The starting design is a 121-residue nanobody modelled against a methylated-DNA--protein-cysteine methyltransferase from Actinomycetota. All structures and outcomes here come from computation, and none has been measured.

Target sequence: MRVQSLAVPQATICLSAFTSPLGPMTLAAATGEGLPEGGAVVGTWFDGQRHDRAGLTSDARPVAPGAADEPPVLAQARAWLERYFDGEDPGPTPGLAVAGTDFQQRVWERLRTIPRGQTTTYGRIAADLAAATGRPASARAVGVAVGRNPVSVLVPCHRVIRANGALTGYAGGPERKAALLRLEGFVVLV

Starting design: QVQLVESGGGMVQPGGSLRLSCAASGFTDDDGQMSWVRRAPGKGPEWVSTINLGSKLTSYAESVEGRFTISRDNAKNTLYLQMNSLKPEDTALYYCAKVDARGIFSIKEYWGQGTQVTVSS

Structure prediction before any mutation:
């Protein structure tokens, strides 16, 4: 009975809007037992991006930005994004609670270590994971996981480029990827 | 008026060393990023190295990592690229660039005119 179903406490998922300079975004947080007070971010997406809202259930509840019932972590994420788009380095993200396979989580955690204004390649990430796990990893498999990043901008998948410098593979599209890299001071050669 | 002026290029044998300089004028802030970019004959531009002026973090293209070192002298407002173990494929016109980003709609790029590096036997 218990194991898989009913009496399991479940997180409440709230969505709020953020109007970004690169297009509208949806921010998602979970609240409930086992999560930090104020909640944890479970996703941020440019509306209409590839894999937009992947993994969310239909019972996610929209809340107005700044409303009394908006989880505090979403206000923190919005403030973080506002500073980021204003050209500041906003520092650590709010707490994240993202679901994914073990491989996806290893890739996304590696993404979080790429400093602002720097890039890496899919091949370098694959090599790092192979060294850490003792198992082969391919740049192609890394690219699939990078493209499924559920926390756009806050988890900096835009900082991963191809070995030849191409910007393909960003769920928000190459124009947004170039804009984010330029905002971070990287010279984007086209 | 903002200017970037590169110097220190020249001819050198394979295995040799050169140190490029980029004198910056018209700004003295410690914000933003400065980069070296090179253009080899018949090729498009290739990013070489970047330094963040605030955090001092550096990054390098795979082709130069371990051989080139980017640095900055804040007192002289001068960017450097120490190039060791030079190879013929390092032959290029080397540009200094600065990117100032005060927001997504407020990004300015400044470029120098370049300094030629030639590596040949």
């Amino acid at each position: 009975m218990r194991v898989q179903s009913l009496a399991v406490p479940q997180a409440t998922i709230c969505l709020s809007a953020f109007t970004s300079p690169l297009g509208p975004m949806t921010l998602a947080a979970a609240t409930g037992e086992g999560l930090p007070e104020g909640g944890a971010v479970v996703g941020t997406w440019f509306d209409g991006q590839r894999h937009d809202r992947a993994g969310l259930t239909s019972d996610a509840r929209p809340v107005a930005p700044g409303a009394a019932d908006e989880p505090p972590v979403l206000a923190q994420a919005r403030a973080w994004l506002e500073r980021y788009f204003d050209g500041e380095d906003p520092g650590p993200t709010p707490g994240l609670a993202v679901a994914g396979t073990d491989f996806q989580q290893r890739v996304w955690e590696r993404l979080r270590t790429i400093p602002r204004g720097q890039t890496t390649t899919y091949g370098r990430i694959a090599a790092d994971l192979a060294a850490a796990t003792g198992r082969p990893a391919s740049a192609r498999a890394v690219g699939v996981a990078v493209g499924r990043n559920p926390v756009s901008v806050l988890v900096p998948c835009h900082r991963v480029i191809r070995a030849n410098g191409a910007l393909t593979g960003y769920a928000g599209g190459p124009e947004r990827k170039a804009a984010l890299l330029r905002l971070e001071g990287f010279v984007v050669l086209v | 008026q903002v200017q970037l002026v590169e110097s220190g290029g020249g001819m050198v044998q394979p295995g040799g060393s050169l140190r490029l300089s980029c004198a910056a004028s018209g700004f003295t802030d410690d914000d933003g990023q400065m980069s070296w970019v090179r253009r080899a004959p018949g090729k498009g531009p290739e990013w070489v190295s970047t330094i963040n002026l605030g955090s001092k973090l550096t990054s390098y293209a795979e082709s130069v990592e371990g051989r080139f070192t980017i640095s900055r002298d804040n007192a002289k407002n001068t960017l450097y690229l120490q190039m060791n173990s030079l190879k013929p494929e390092d032959t290029a016109l080397y540009y200094c660039a600065k990117v100032d980003a005060r927001g997504i709609f407020s990004i300015k790029e400044y470029w120098g005119q370049g300094t030629q590096v030639t590596v040949s036997s």

Numbering runs sequentially along each chain, without an antibody scheme. In the binder's CDR3, I104 nestles among target P21, L22, F85, A179 and L183, while V99, A101 and I107 cover the target's C-terminal stretch. Binder Q33 reaches target G117, E184 and G185, and CDR2 lies beside target Q118. From the framework, V37 and P45 meet target L189, W47 meets F186, W111 meets V187, and E65 forms a salt bridge with R124.

Mutant 1 carries L57->V, F105->Y and I107->L. Binder L57 rests on target P115 and Q118, F105 on P21, and I107 on R182 and L183. Predicted binding is reduced, so the starting sequence remains the working design. Y105 and L107 keep the same partners, but V57 loses target P115. That shorter reach may contribute, and new contacts from binder Q33 and E62 to target F186 and A163 do not compensate.

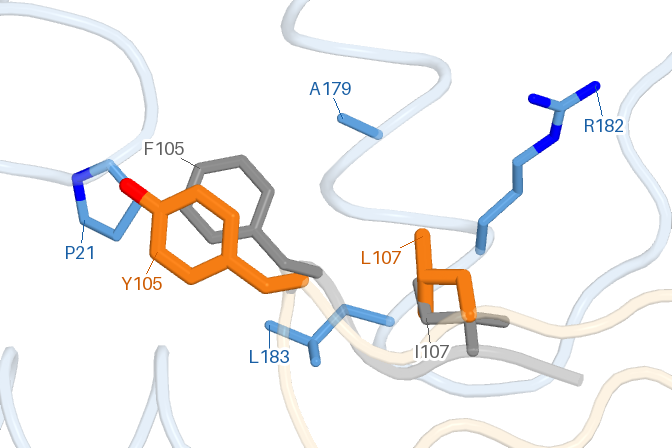
I107->L and F105->Y beside target P21, R182 and L183, with old side chains gray, new ones orange and target residues blue. Throughout, dashed lines are the polar contacts of just the one model drawn; the discussion ignores those that don't recur across predictions.

Mutant 2 combines Q33->L, A101->L, R102->Y and G103->I. Binder Q33 hydrogen-bonds to the target E184 backbone, A101 touches target L183, and R102 and G103 graze the target around D86 and G87. The modelled interaction gets much weaker. No reliable pose emerges; crowding by the larger CDR3 side chains or loss of the hydrogen bond could be responsible.

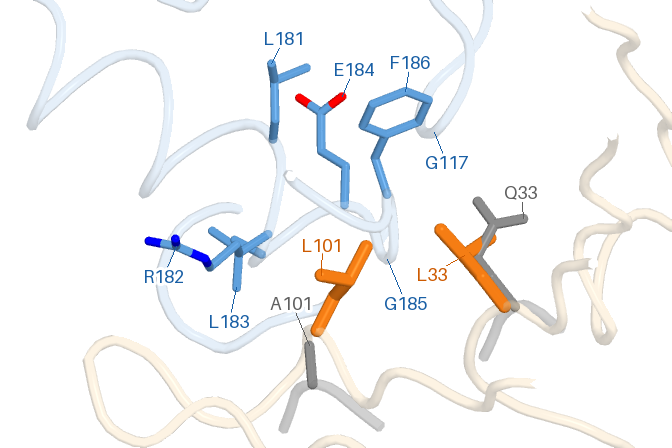
Q33->L and A101->L, overlaid on the working design's pose, near target G117, L183, E184 and G185.

Mutant 3 pairs Q33->F with F105->E, replacing side chains that meet target G117, E184 and G185, and target P21, respectively. The pair is predicted to be strongly deleterious. Binder F33 lies against target E184 and G185, E105 still meets P21, and V37 gains V187. Phenylalanine loses the G117 contact and cannot donate the hydrogen bond, a plausible cost, though the new charge at 105 may also matter.

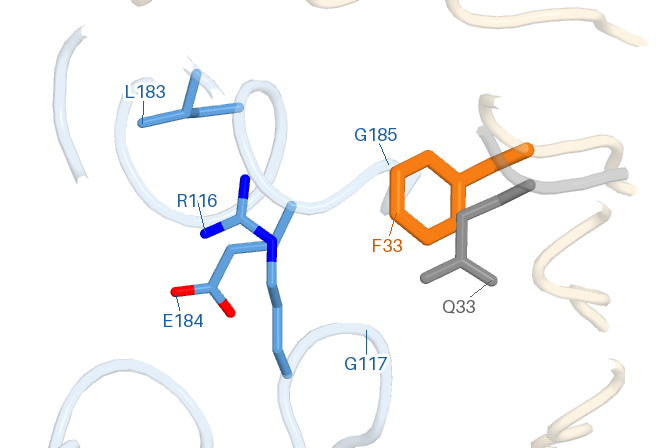
Q33->F next to target G117, E184 and G185.

Mutant 4 introduces S35->D, G103->D and F105->M. Binder S35 skims target V187, G103 skims F85, D86, G87 and L183, and F105 leans on P21. Predicted binding is sharply reduced, and the binder's placement becomes uncertain. One carboxylate would sit by the target's nonpolar V187 and another by its acidic D86, both probably unfavorable.

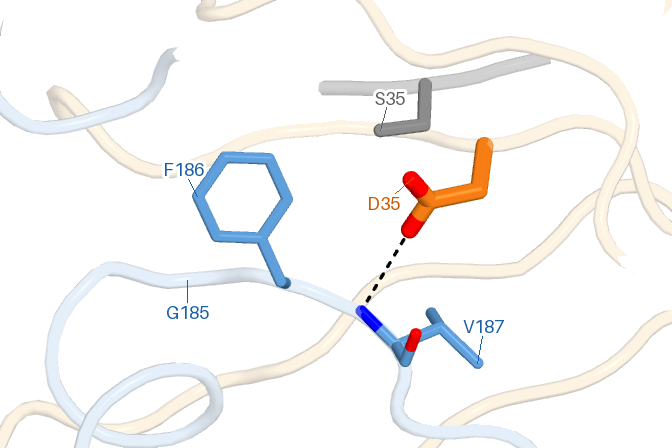
S35->D alongside target G185, F186 and V187.

Mutant 5 has S55->T, K56->G, S106->N and K108->E, all at positions without lasting target contact. Predicted binding is essentially unchanged, and the working design stays. The new residues also keep clear of the target, which probably explains why even a charge reversal passes quietly.

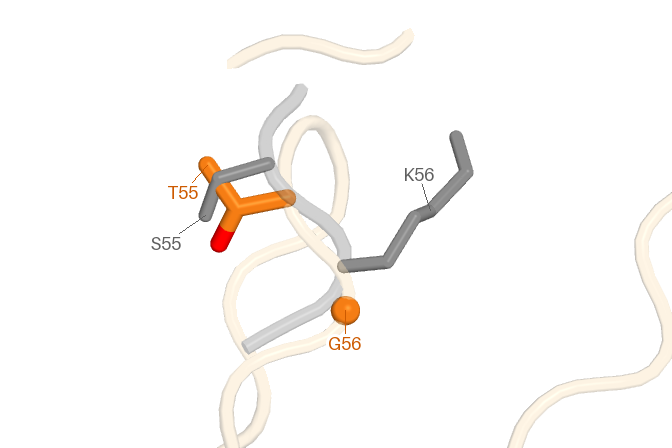
S55->T and K56->G, with no target residue near enough to draw.

Mutant 6 joins A97->Q and G103->T. Binder A97 lightly touches target V187, as G103 does the patch around target D86. The modelled interaction gets far weaker, with no dependable pose. Both substitutions enlarge a small residue close to the target, so either might run out of room.

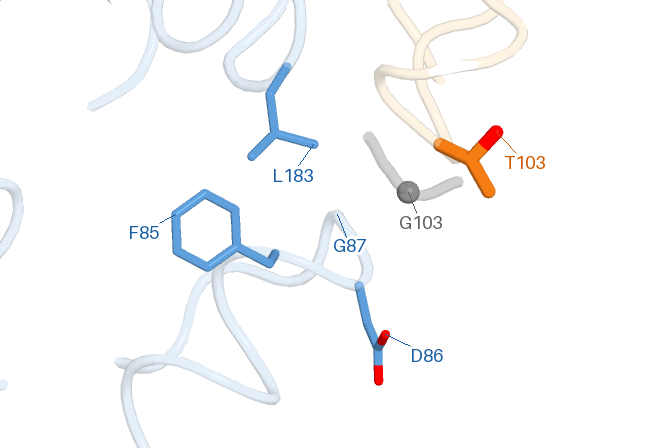
G103->T facing target F85, D86, G87 and L183.

Mutant 7 makes L57->H and R102->Y, where the leucine contacts target P115 and Q118 and the arginine brushes D86 and G87. The combination is predicted to be neutral and is not adopted. Binder H57 gives up P115 but hydrogen-bonds to Q118, possibly an even trade. Y102 stays as peripheral as the arginine.

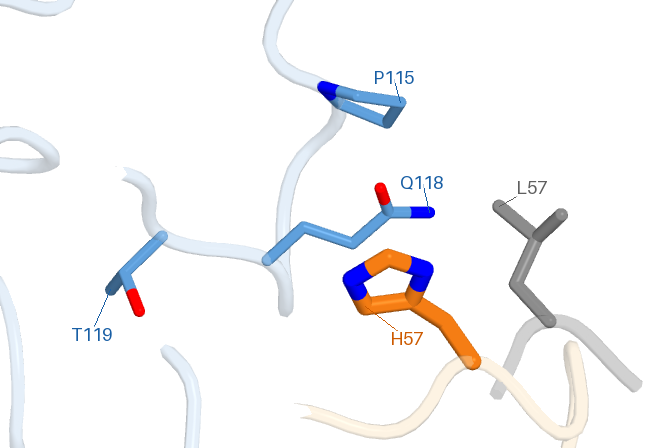
L57->H with target P115, Q118 and T119.

Mutant 8 carries L57->N, at the contact with target P115 and Q118, and A97->F, at the edge of target V187. Predicted binding is greatly reduced. The complex has no settled arrangement to inspect. Since this also happens with glutamine at 97, bulk there is a reasonable suspect, although neither mutant isolates it.

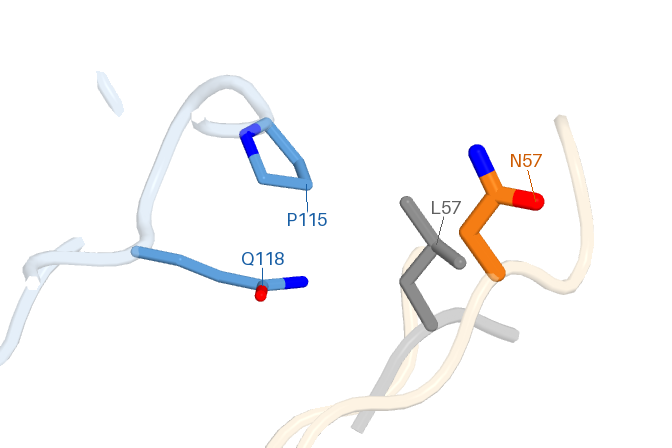
L57->N beside target P115 and Q118.

Mutant 9 combines Q33->N and K56->G. Binder Q33 lies on target G117 and G185 and bonds to the E184 backbone; K56 has no regular partner. The modelled interaction gets stronger, and this becomes the working design. N33 hydrogen-bonds to the backbones of target G117 and G185, while binder Y60 gains a backbone hydrogen bond to target R124 and W111 reaches L189. The shorter amide seems to suit the exposed backbone at these glycines. It is the likelier cause, as K56->G also appears in neutral mutant 5.

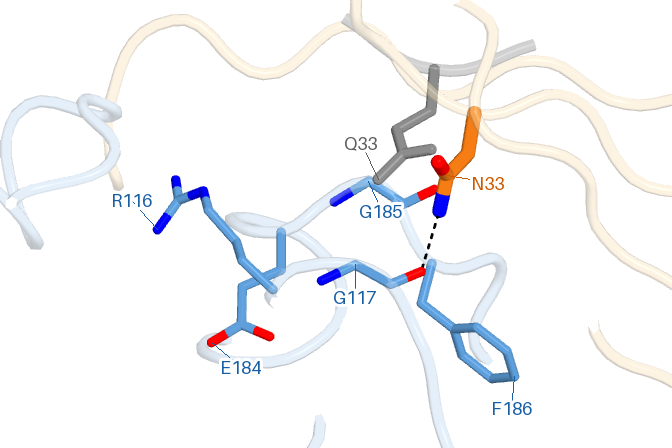
Q33->N among target G117, E184, G185 and F186.

Mutant 10 makes T58->S and E109->D. In the working design, T58 only grazes target Q118, and E109 forms a salt bridge with target R182. Together they are predicted to be highly deleterious. No trustworthy pose results, and the earlier contacts do not explain so large a response to conservative substitutions.

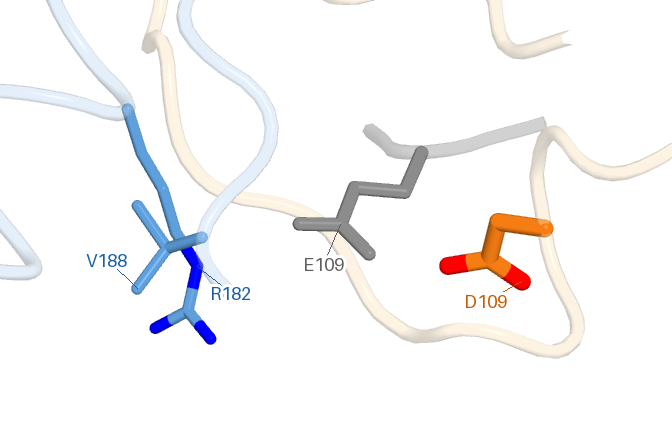
E109->D, overlaid on the working design's pose, near target R182 and V188.

Mutant 11 brings R102->G, G103->E and E109->Q. Binder R102 and G103 border target D86 and G87, and E109 pairs with target R182. Predicted binding is again much reduced, with the placement unresolved. Glutamine cannot keep the charge pairing, and glutamate at 103 may crowd or repel target D86.

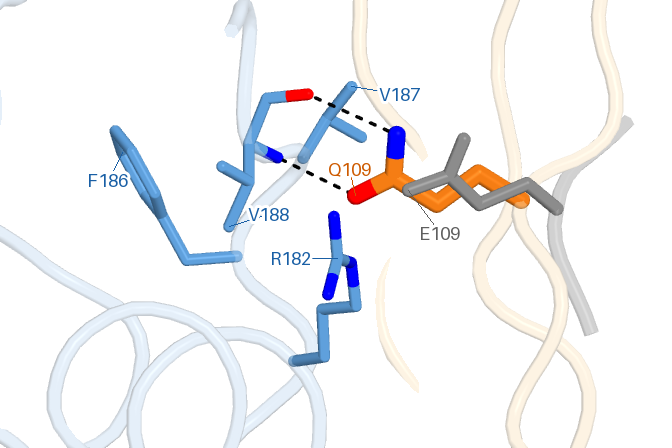
E109->Q near target R182, F186, V187 and V188.

Mutant 12 contains S35->V, F105->Y and E109->Y, whose old side chains meet target V187, P21 and R182, respectively. The modelled interaction gets very much weaker and yields no convincing pose. Removing the acid at 109 is a feature shared with mutant 11 and a possible cause, as is the added branch at 35.

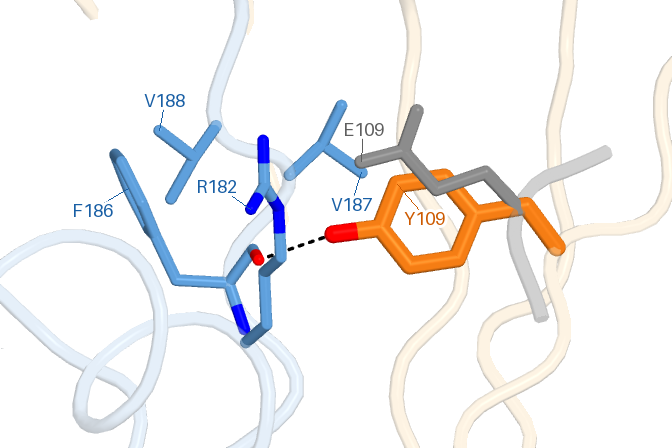
E109->Y with target R182, F186, V187 and V188.

Mutant 13 has S59->K, G103->V and I107->P. Binder S59 brushes target Q118 and T119, G103 borders D86, and I107 rests on R182 and L183. The set is predicted to be severely deleterious. Without a clear pose the cause is open: proline could distort CDR3, and valine could be too large at 103.

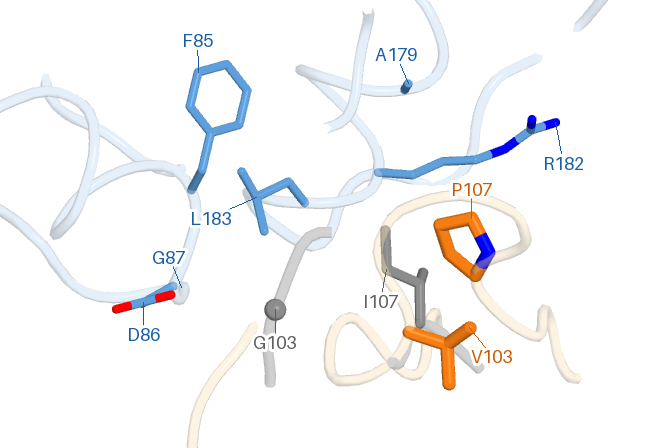
I107->P and G103->V near target F85, D86, R182 and L183.

Mutant 14 carries V99->I, F105->N and E109->D. Binder V99 sits against target G185 and V187, F105 against P21, and E109 pairs with R182. Predicted binding is improved, and all three enter the working design. I99 keeps the same partners and may fill the space better, N105 nearly lets go of P21, and D109 retains the salt bridge. The credit cannot be divided, but aspartate at 109 is evidently tolerated here despite mutant 10.

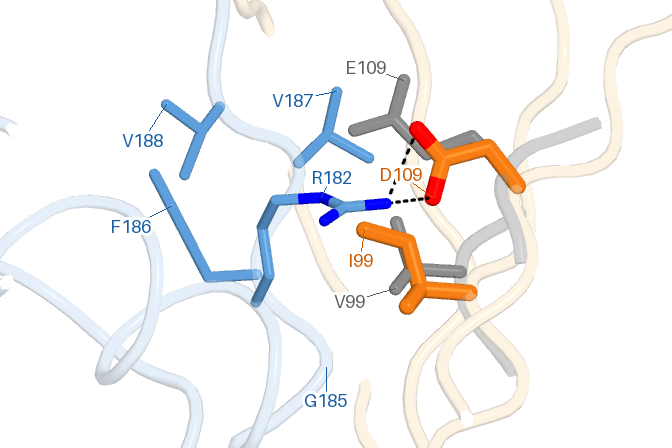
V99->I and E109->D beside target R182, G185 and V187.

Mutant 15 combines L53->G, T58->S, G103->S and S106->D. Binder L53 and S106 lack stable target contacts, T58 skims target Q118, and G103 skims the D86 patch. The modelled interaction gets stronger, and all four are carried forward. S103 now presses against target D86, while the other positions stay marginal or out of contact. Serine may be small enough to add contact where larger residues would crowd, though its effect is not isolated. Both substitutions of mutant 10 are now present, suggesting that their effect depends on the surrounding sequence.

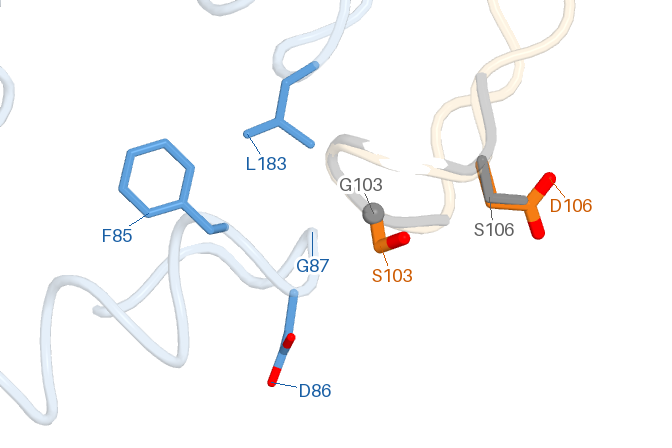
G103->S and S106->D with target F85, D86, G87 and L183.

Mutant 16 introduces N33->H, L57->N and D109->E. Binder N33 bonds to target G117 and G185, L57 contacts P115 and Q118, and D109 pairs with R182. Predicted binding is reduced, and the working design stands. H33 loses the hydrogen bond to G185, N57 bonds to Q118 but leaves P115, and E109 keeps the salt bridge. Binder W47, S59 and Y60 lose their links to target F186, Q118 and R124. These losses apparently outweigh new contacts from binder H33 and I99 to target F186 and from E62 to A163.

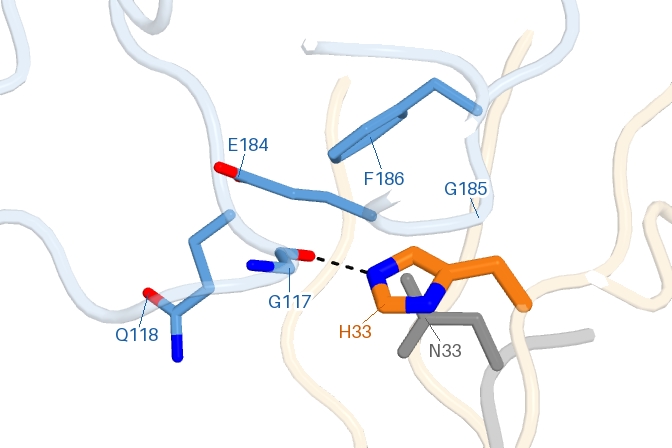
N33->H among target G117, Q118, G185 and F186.

Mutant 17 pairs I104->D with D109->E. Binder I104 occupies the pocket of target P21, L22, F85, A179 and L183, and D109 pairs with target R182. The modelled interaction gets far weaker. D104 keeps only the P21 contact and its backbone hydrogen bond with F85, while E109 preserves the salt bridge. Putting a charge in a nonpolar pocket is the likely cause.

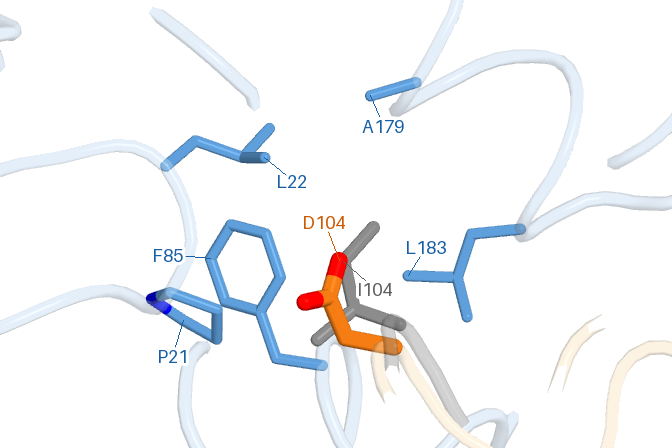
I104->D amid target P21, L22, F85, A179 and L183.

The best design overall is mutant 15, with predicted binding greatly improved over the start. It carries Q33->N, L53->G, K56->G, T58->S, V99->I, G103->S, F105->N, S106->D and E109->D.

Final design: QVQLVESGGGMVQPGGSLRLSCAASGFTDDDGNMSWVRRAPGKGPEWVSTINGGSGLSSYAESVEGRFTISRDNAKNTLYLQMNSLKPEDTALYYCAKIDARSINDIKDYWGQGTQVTVSS

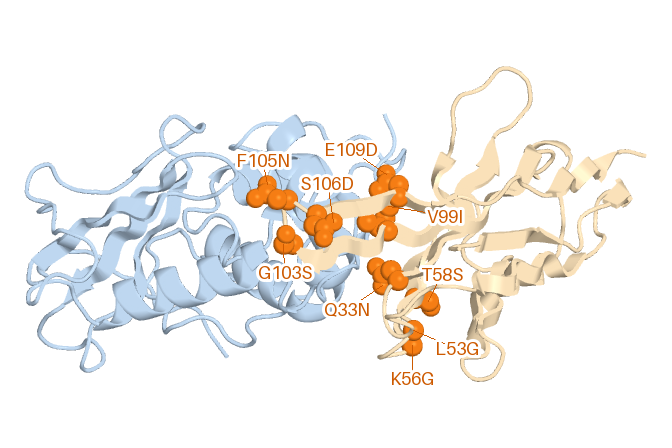
The final complex, with the target pale blue, the binder pale orange and side chains that differ from the start as orange spheres.

Against this target, the predictions favor a hydrophobic anchor at binder 104, in the pocket around target F85 and L183, supported by aliphatic residues at 99, 101 and 107. Framework V37, P45, W47 and W111 cover target F186, V187 and L189, though none is varied. The favored polar contacts are an asparagine at binder 33 for the target G117 and G185 backbones, and an acid at 109 for target R182. At binder 57, leucine spans target P115 and Q118, and histidine appears comparable. Position 105 need not be aromatic. The predictions argue against charge at binder 104, anything larger than serine at 103, bulk at 35 or 97, and nonpolar residues at 33, with the caution that each of these lessons comes from substitutions made in combination.